Researcher: The target is a cupin domain-containing protein from Bacillales, and the binder is an 86-residue minibinder.

Target sequence: MNLSRAGEGLRIVGDENNWAIEPIFQNTNNDTEMYRAYLQPNSTYHPEKHHHNTTEIATVMSGTITINVNGEAYILSQYDTISFSTDGTHSYANHTNDVVVLHIILKYGI

Starting design: MEELIEEFLEVDDYDEEGLERLERLLRRIRASEEVRRKMREAVDYFREFLFYFSNPGRGYAPKAFDALLGYRQSLYEARREWERSR

In silico complex, binder last:
């Protein structure tokens, strides 16, 4: 059994506190890890693309997010979920006046 | 030897002490060339993470997170290779 309490772990914060990412499940026995992301109003997160053969699954926990995947935009509201390969490009944009909260699952490939 | 490998794969102190522990463990671990290669990749990503995470710099946070993911993925691949070769 693994237990992770909110606010106790690592926190990576973007410039001017416009976004933050926290690991919430990490275990090398699994091909899957989970992160929570926060995007402030009018912020955009552009991930670096250094990793391959990974599937990203994003679920909106609060708010409305615009996710660009390979040049195509998808608008997702609370509890909407999208899955995509990280082989291409993607970005997360909060075009709203509310904080957006996401759960992001990364599934590693071989 | 399995205890040293498990200890390496479980390092989650994201600071200089964690890096030093990874480096000490790697020097003592005897494993296949492929497992050790993945472990060296993990150390390299951990070092990159510390650089971007511990120093202020514009645009460093995406690079820190990318390096963290590289570290985590390298650990997973090292474990997978170790389990396959046991």
């Amino acid at each position: 059994m693994n237990l992770s309490r909110a606010g106790e772990g690592l926190r990576i914060v973007g410039d001017e506190n416009n976004w933050a990412i926290e690991p919430i499940f990490q275990n090398t026995n699994n091909d899957t890890e989970m992160y929570r992301a926060y995007l402030q109003p009018n912020s955009t997160y552009h991930p670096e693309k250094h990793h391959h053969n990974t599937t990203e699954i994003a679920t909106v926990m609060s708010g409305t997010i615009t996710i660009n995947v390979n040049g195509e935009a998808y608008i997702l509201s609370q509890y909407d979920t999208i899955s995509f390969s990280t082989d291409g490009t993607h970005s997360y944009a909060n075009h709203t006046n509310d904080v957006v909260v996401l759960h992001i699952i990364l599934k590693y490939g071989i | 030897m399995e205890e040293l490998i498990e200890e390496f794969l479980e390092v989650d102190d994201y600071d200089e002490e964690g890096l030093e522990r990874l480096e000490r463990l790697l020097r003592r671990i005897r494993a296949s060339e492929e497992v050790r290669r993945k472990m060296r990749e993990a150390v390299d990503y951990f070092r990159e993470f510390l650089f971007y995470f511990s120093n202020p710099g514009r645009g460093y946070a995406p690079k820190a997170f990318d390096a963290l993911l590289g570290y985590r993925q390298s650990l997973y691949e090292a474990r997978r290779e170790w389990e396959r070769s046991r």

How does the binder sit?

Modeller: The structures here are models, so every effect on binding is a prediction rather than a measurement. The binder's fourth helix makes most of the contacts. Its Phe65 and Leu69 lie against the target's Tyr35 and nearby strand residues, its Arg72 pairs with the target's Glu33, and its Tyr76 and Arg79 reach the target loop from Thr28 to Asp31. From the third helix, Phe49 and Phe53 cover the target's Leu10 and Ile12.

Researcher: What happens on changing the binder's arginine 72 to alanine?

Modeller: The mutation is computed to be unfavorable. Arginine rests against the target's Gln26 and forms a salt bridge with Glu33. Alanine touches Glu33 and Tyr108 but offers no charge, which probably explains the cost. The starting design remains the parent sequence.

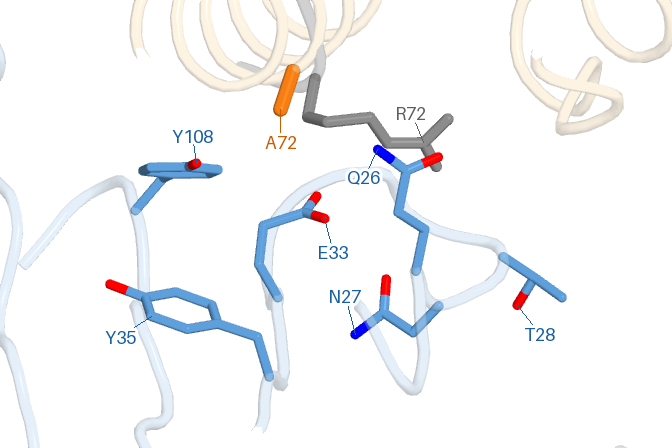
Arginine 72 to alanine near the target's Gln26, Glu33 and Tyr108, with the old side chain gray, the new one orange and target residues blue. These views use one predicted model apiece and draw its polar contacts as dashes; the text counts only contacts that most of the models share.

Researcher: And arginine 80 to serine, farther along that helix?

Modeller: That is predicted to be harmless. Arginine leans on the target's terminal Ile110, which serine hardly reaches, so this contact seems dispensable. With no gain, the parent sequence keeps arginine.

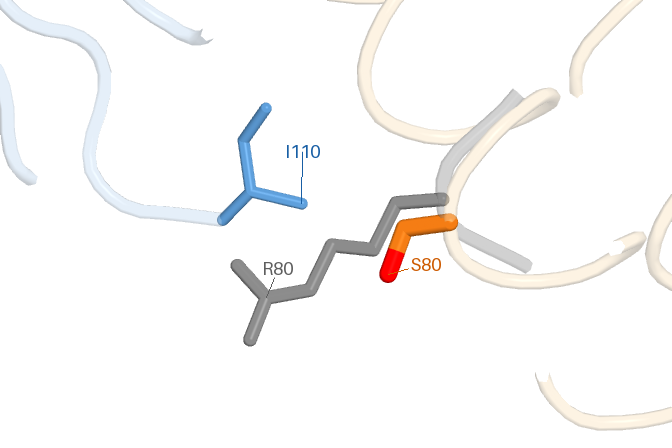
Arginine 80 to serine beside the target's Ile110.

Researcher: What about glutamine 73 to tyrosine?

Modeller: The predicted effect is positive. Both residues hydrogen-bond to the backbone of the target's His52 and contact Tyr108, but tyrosine also lies against His51. An aromatic ring plausibly fits well among these target rings. The design improves even though the binder's Tyr45 leaves His51 and its Lys63 loses a salt bridge to the target's Glu48. Tyr73 joins the parent sequence.

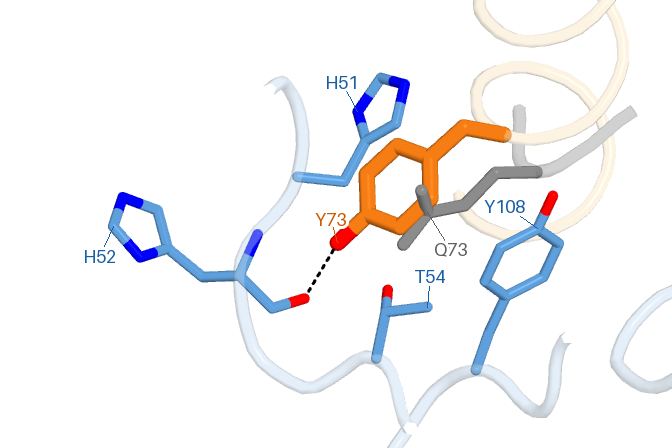
Glutamine 73 to tyrosine among the target's His51, His52 and Tyr108.

Researcher: On the third helix, how does phenylalanine 49 to leucine fare?

Modeller: It is predicted to be very harmful. Phenylalanine covers the target's Leu10 and Ile12, whereas leucine holds no lasting contact with the target. The binder's Tyr73 also loses its hydrogen bond. Leucine is hydrophobic too, so the ring's reach and shape are probably what matter. Phe49 stays.

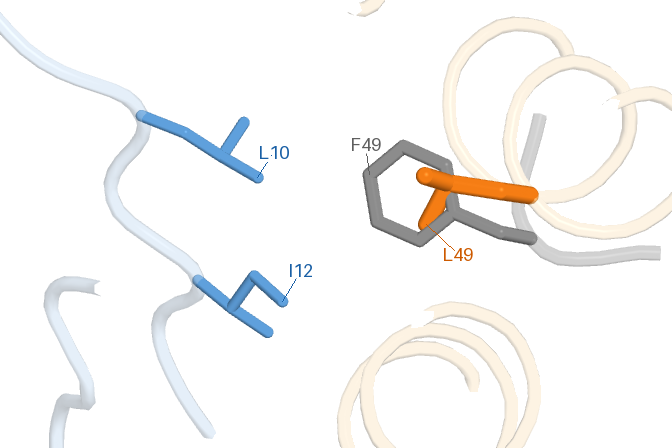
Phenylalanine 49 to leucine opposite the target's Leu10 and Ile12.

Researcher: What does proline 62 to glutamine do, early in the fourth helix?

Modeller: This mutation is computed to be favorable. Proline sits against the target's Trp19, while glutamine rests on the target's Tyr45 and hydrogen-bonds to it. The gain could come from these contacts or simply from relieving proline's constraint on the backbone. The parent sequence now carries Gln62 and Tyr73.

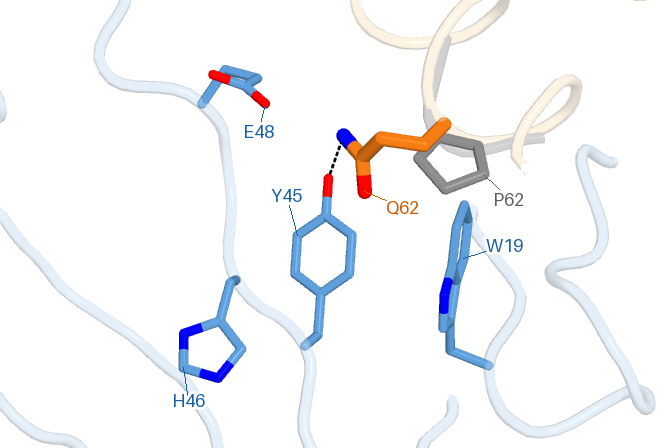
Proline 62 to glutamine near the target's Trp19 and Tyr45.

Researcher: With that parent sequence, what comes of phenylalanine 49 to leucine?

Modeller: Again the predicted effect is strongly negative. Here the ring contacts the target's Leu10, and leucine fails to hold it. The binder's Arg72 also loses its salt bridge to Glu33, suggesting that the disturbance spreads across the interface. Phenylalanine is retained.

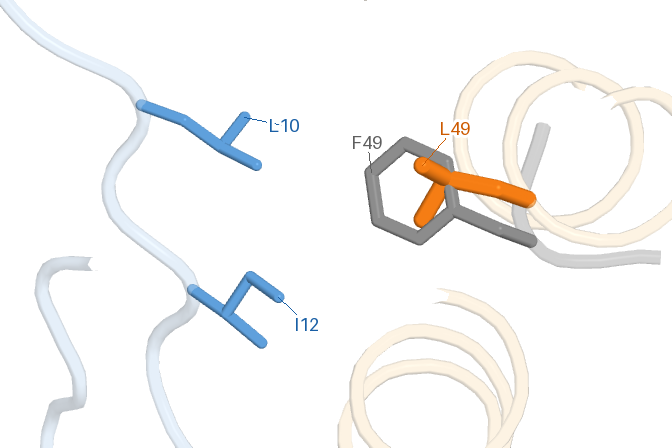
Phenylalanine 49 to leucine in the updated binder, with the target's Leu10 and Ile12.

Researcher: How about tyrosine 76 to phenylalanine?

Modeller: The design is computed to be about level with the parent sequence, which keeps tyrosine. Either ring lies against the target's Asn30, Asp31 and Tyr108, and phenylalanine adds Gly109. The hydroxyl appears to contribute little.

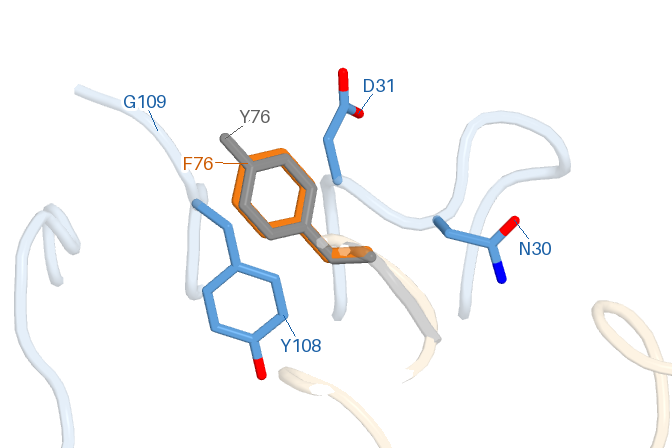
Tyrosine 76 to phenylalanine beside the target's Asn30, Asp31, Tyr108 and Gly109.

Researcher: What if we change tyrosine 73 to arginine?

Modeller: That is predicted to be harmful. Arginine preserves the bond to the target's His52 backbone and the contact with Tyr108, and adds a hydrogen bond to Thr54. But like the original glutamine, it misses His51, which suggests that ring packing is worth more here than another polar contact. Tyr73 remains.

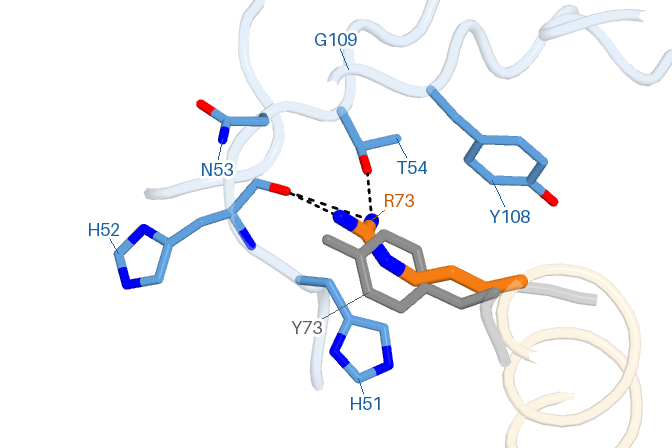
Tyrosine 73 to arginine near the target's His51, His52, Thr54 and Tyr108.

Researcher: And leucine 69 to lysine, in the middle of the fourth helix?

Modeller: The predicted effect is negative, so leucine stays. It sits against the target's Tyr35, whereas lysine only grazes that ring and nearby residues such as Leu106 and Tyr108. The binder also loses Arg72's salt bridge and Tyr73's hydrogen bond. A polar tip probably suits this largely hydrophobic patch poorly.

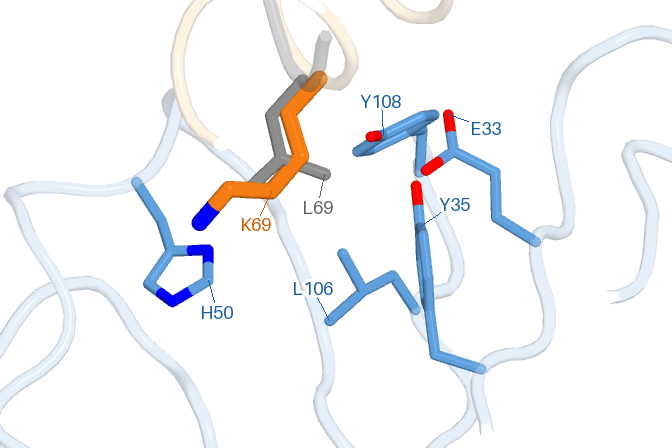
Leucine 69 to lysine facing the target's Tyr35, Leu106 and Tyr108.

Researcher: What is the result of glutamine 62 to aspartate?

Modeller: It is predicted to be harmless. Aspartate gives up the target's Tyr45, touches Trp19 and comes near the like-charged Asp15. The contacts don't explain why this costs nothing, but glutamine's hydrogen bond appears optional. The parent sequence is unchanged.

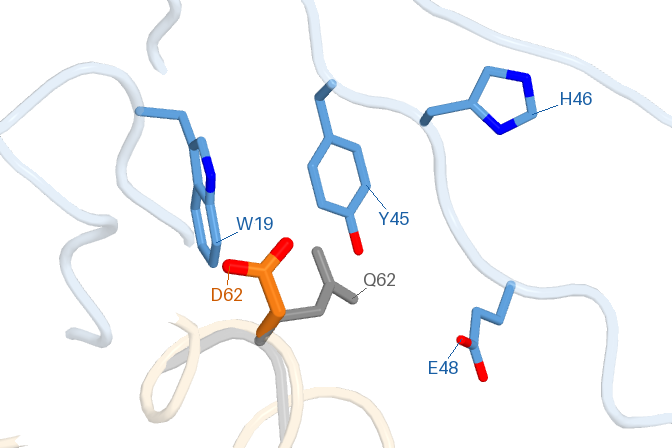
Glutamine 62 to aspartate near the target's Trp19 and Tyr45.

Researcher: Next door, what about alanine 61 to glycine?

Modeller: The predicted effect is neutral. Alanine's methyl group touches the target's Trp19, while glycine only brushes Ile12, Val13 and Trp19. That small contact seems to carry little weight, and alanine is kept.

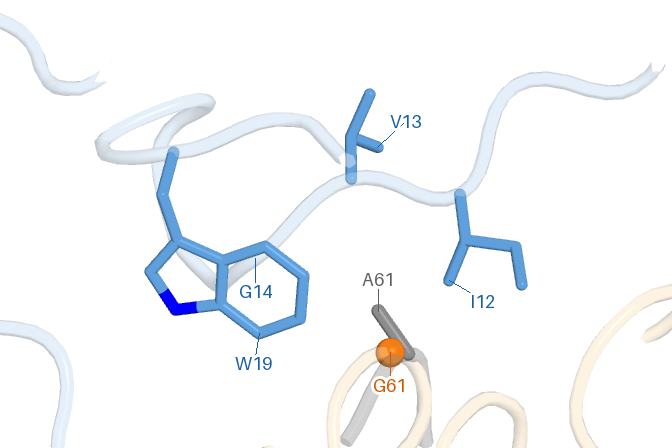
Alanine 61 to glycine beside the target's Ile12, Val13 and Trp19.

Researcher: How does glutamine 62 to arginine compare?

Modeller: It is computed to be neutral. Arginine stretches along the target's Tyr45, Pro47 and Glu48, bonding to the His46 backbone and forming a salt bridge with Glu48. Glutamine's bond to Tyr45 goes, as does the contact of the binder's Phe65 with that ring. These changes may cancel, and Gln62 stays.

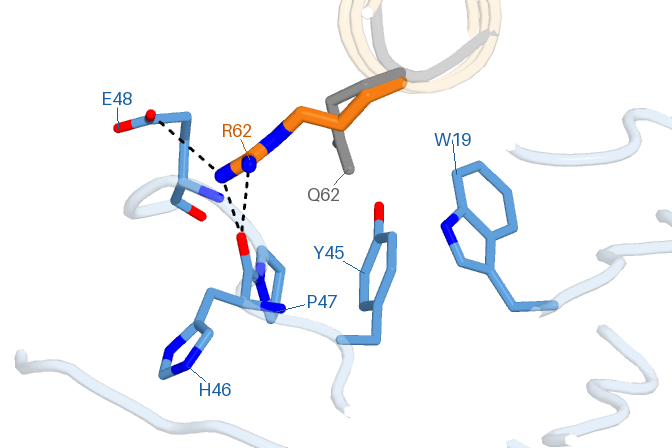
Glutamine 62 to arginine alongside the target's Tyr45, His46, Pro47 and Glu48.

Researcher: And glutamine 62 to leucine?

Modeller: This too is predicted to be harmless, and the parent sequence stands. Leucine touches the target's Trp19 and Tyr45 without a hydrogen bond. Since acidic, basic and nonpolar side chains all roughly match glutamine, the earlier gain may owe most to removing proline.

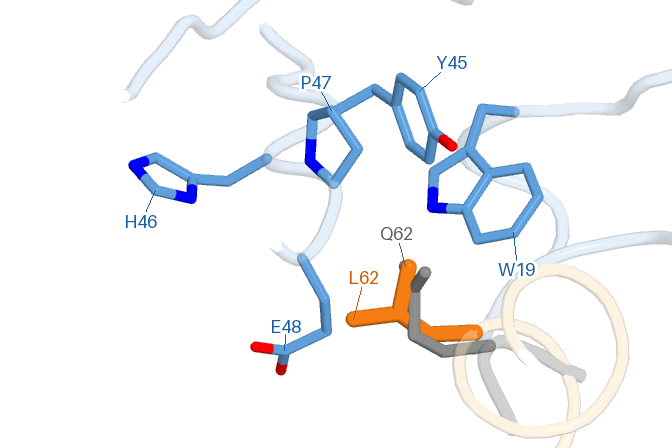
Glutamine 62 to leucine by the target's Trp19 and Tyr45.

Researcher: What happens with leucine 69 to glutamine?

Modeller: The mutation is computed to be unfavorable. Like lysine, glutamine trades steady packing on the target's Tyr35 for glancing contacts, and the binder's Tyr73 loses its bond to His52. Glutamine is uncharged, so the shared problem is likely the loss of a snug hydrophobic side chain. Leu69 is retained.

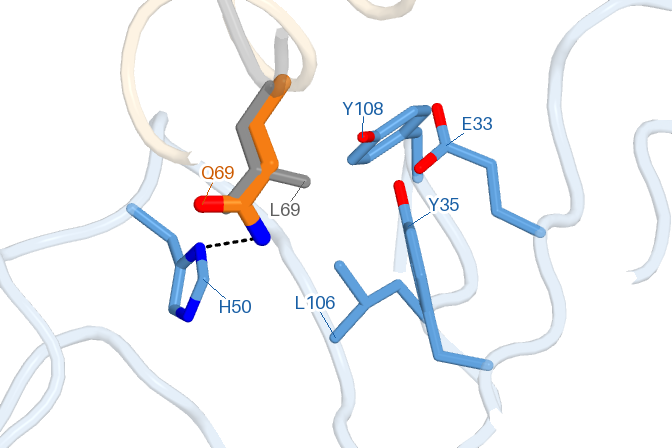
Leucine 69 to glutamine facing the target's Tyr35, Leu106 and Tyr108.

Researcher: Near the binder's C-terminus, what about glutamate 83 to serine?

Modeller: Its predicted effect is negligible. Glutamate only skims the target's Asn29, and serine has no persistent contact, so there seems little to lose. The parent sequence keeps glutamate.

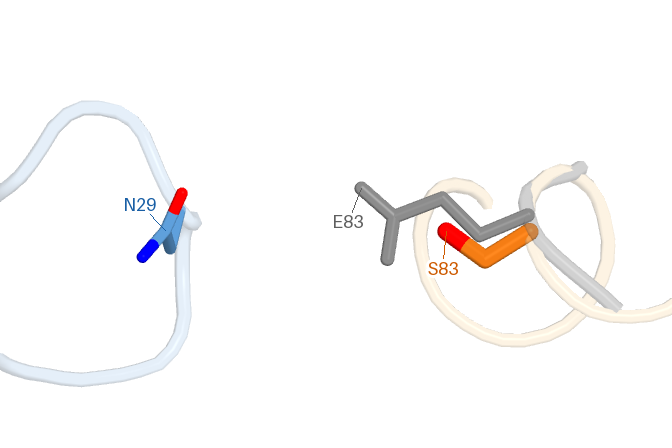
Glutamate 83 to serine near the target's Asn29.

Researcher: How does arginine 79 to phenylalanine turn out?

Modeller: It is predicted to be harmful. Arginine lies along the target's Asn29 and Asn30, hydrogen-bonding to Asn30 and the Thr28 backbone. Phenylalanine keeps only the Asn29 contact. This polar loop seems to want hydrogen-bond donors, which the ring lacks, and Arg79 stays.

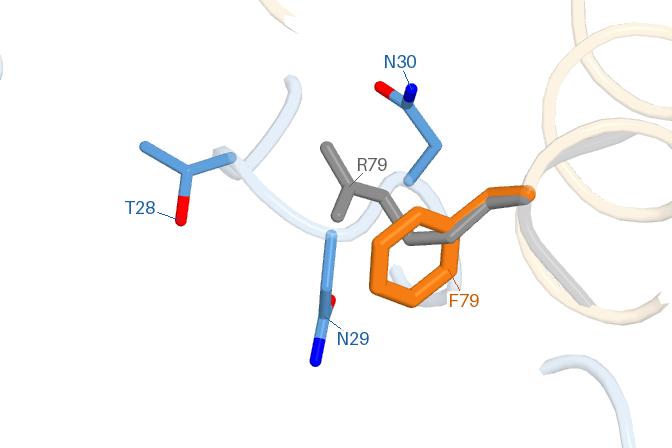
Arginine 79 to phenylalanine at the target's Thr28, Asn29 and Asn30.

Researcher: What about phenylalanine 53 to methionine?

Modeller: The design is computed to be on a par with the parent sequence, so phenylalanine remains. The ring touches the target's Leu10 and Ile12, and methionine just Ile12. That may suffice because the binder's Phe49 and Tyr14 still cover Leu10.

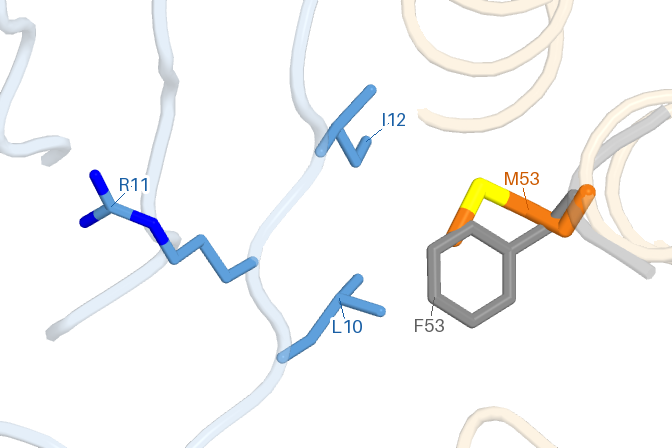
Phenylalanine 53 to methionine near the target's Leu10 and Ile12.

Researcher: Which design comes out best overall?

Modeller: The one combining glutamine 73 to tyrosine with proline 62 to glutamine. It is predicted to bind better than the starting design, and its interface is modelled with confidence.

Final design: MEELIEEFLEVDDYDEEGLERLERLLRRIRASEEVRRKMREAVDYFREFLFYFSNPGRGYAQKAFDALLGYRYSLYEARREWERSR

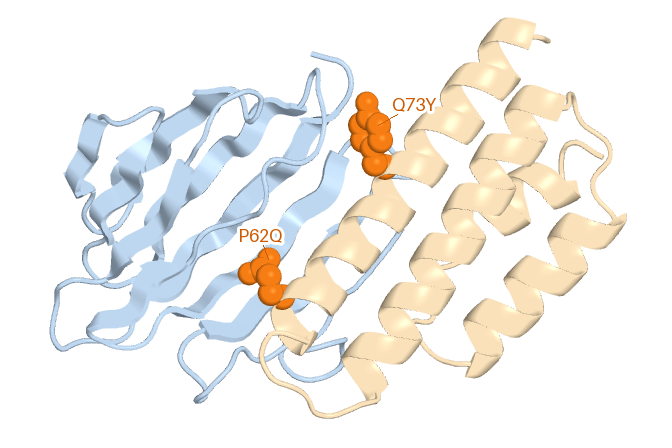
The whole final complex, with the target pale blue, the binder pale orange and the side chains that differ from the start as orange spheres.

Researcher: So what does this target want from a binder?

Modeller: The predictions favor hydrophobic packing supported by well-placed polar contacts. On the binder, that means phenylalanine at 49 over the target's Leu10, leucine at 69 against Tyr35, and tyrosine at 73 beside His51 and Tyr108. They favor arginine at 72 to pair with the target's Glu33, and at 79 to hydrogen-bond with the Thr28 to Asn30 loop. Binder Phe65 also makes broad contacts, though no mutation tests it.

At binder position 62, glutamine is preferred to proline, and aspartate, arginine and leucine do about as well as glutamine. Positions 53, 61, 76, 80 and 83 each tolerate the one substitution tried. The predictions argue against polar side chains at 69, arginine at 73, removing the arginine at 72 or 79 and, most strongly, replacing the ring at 49 with leucine.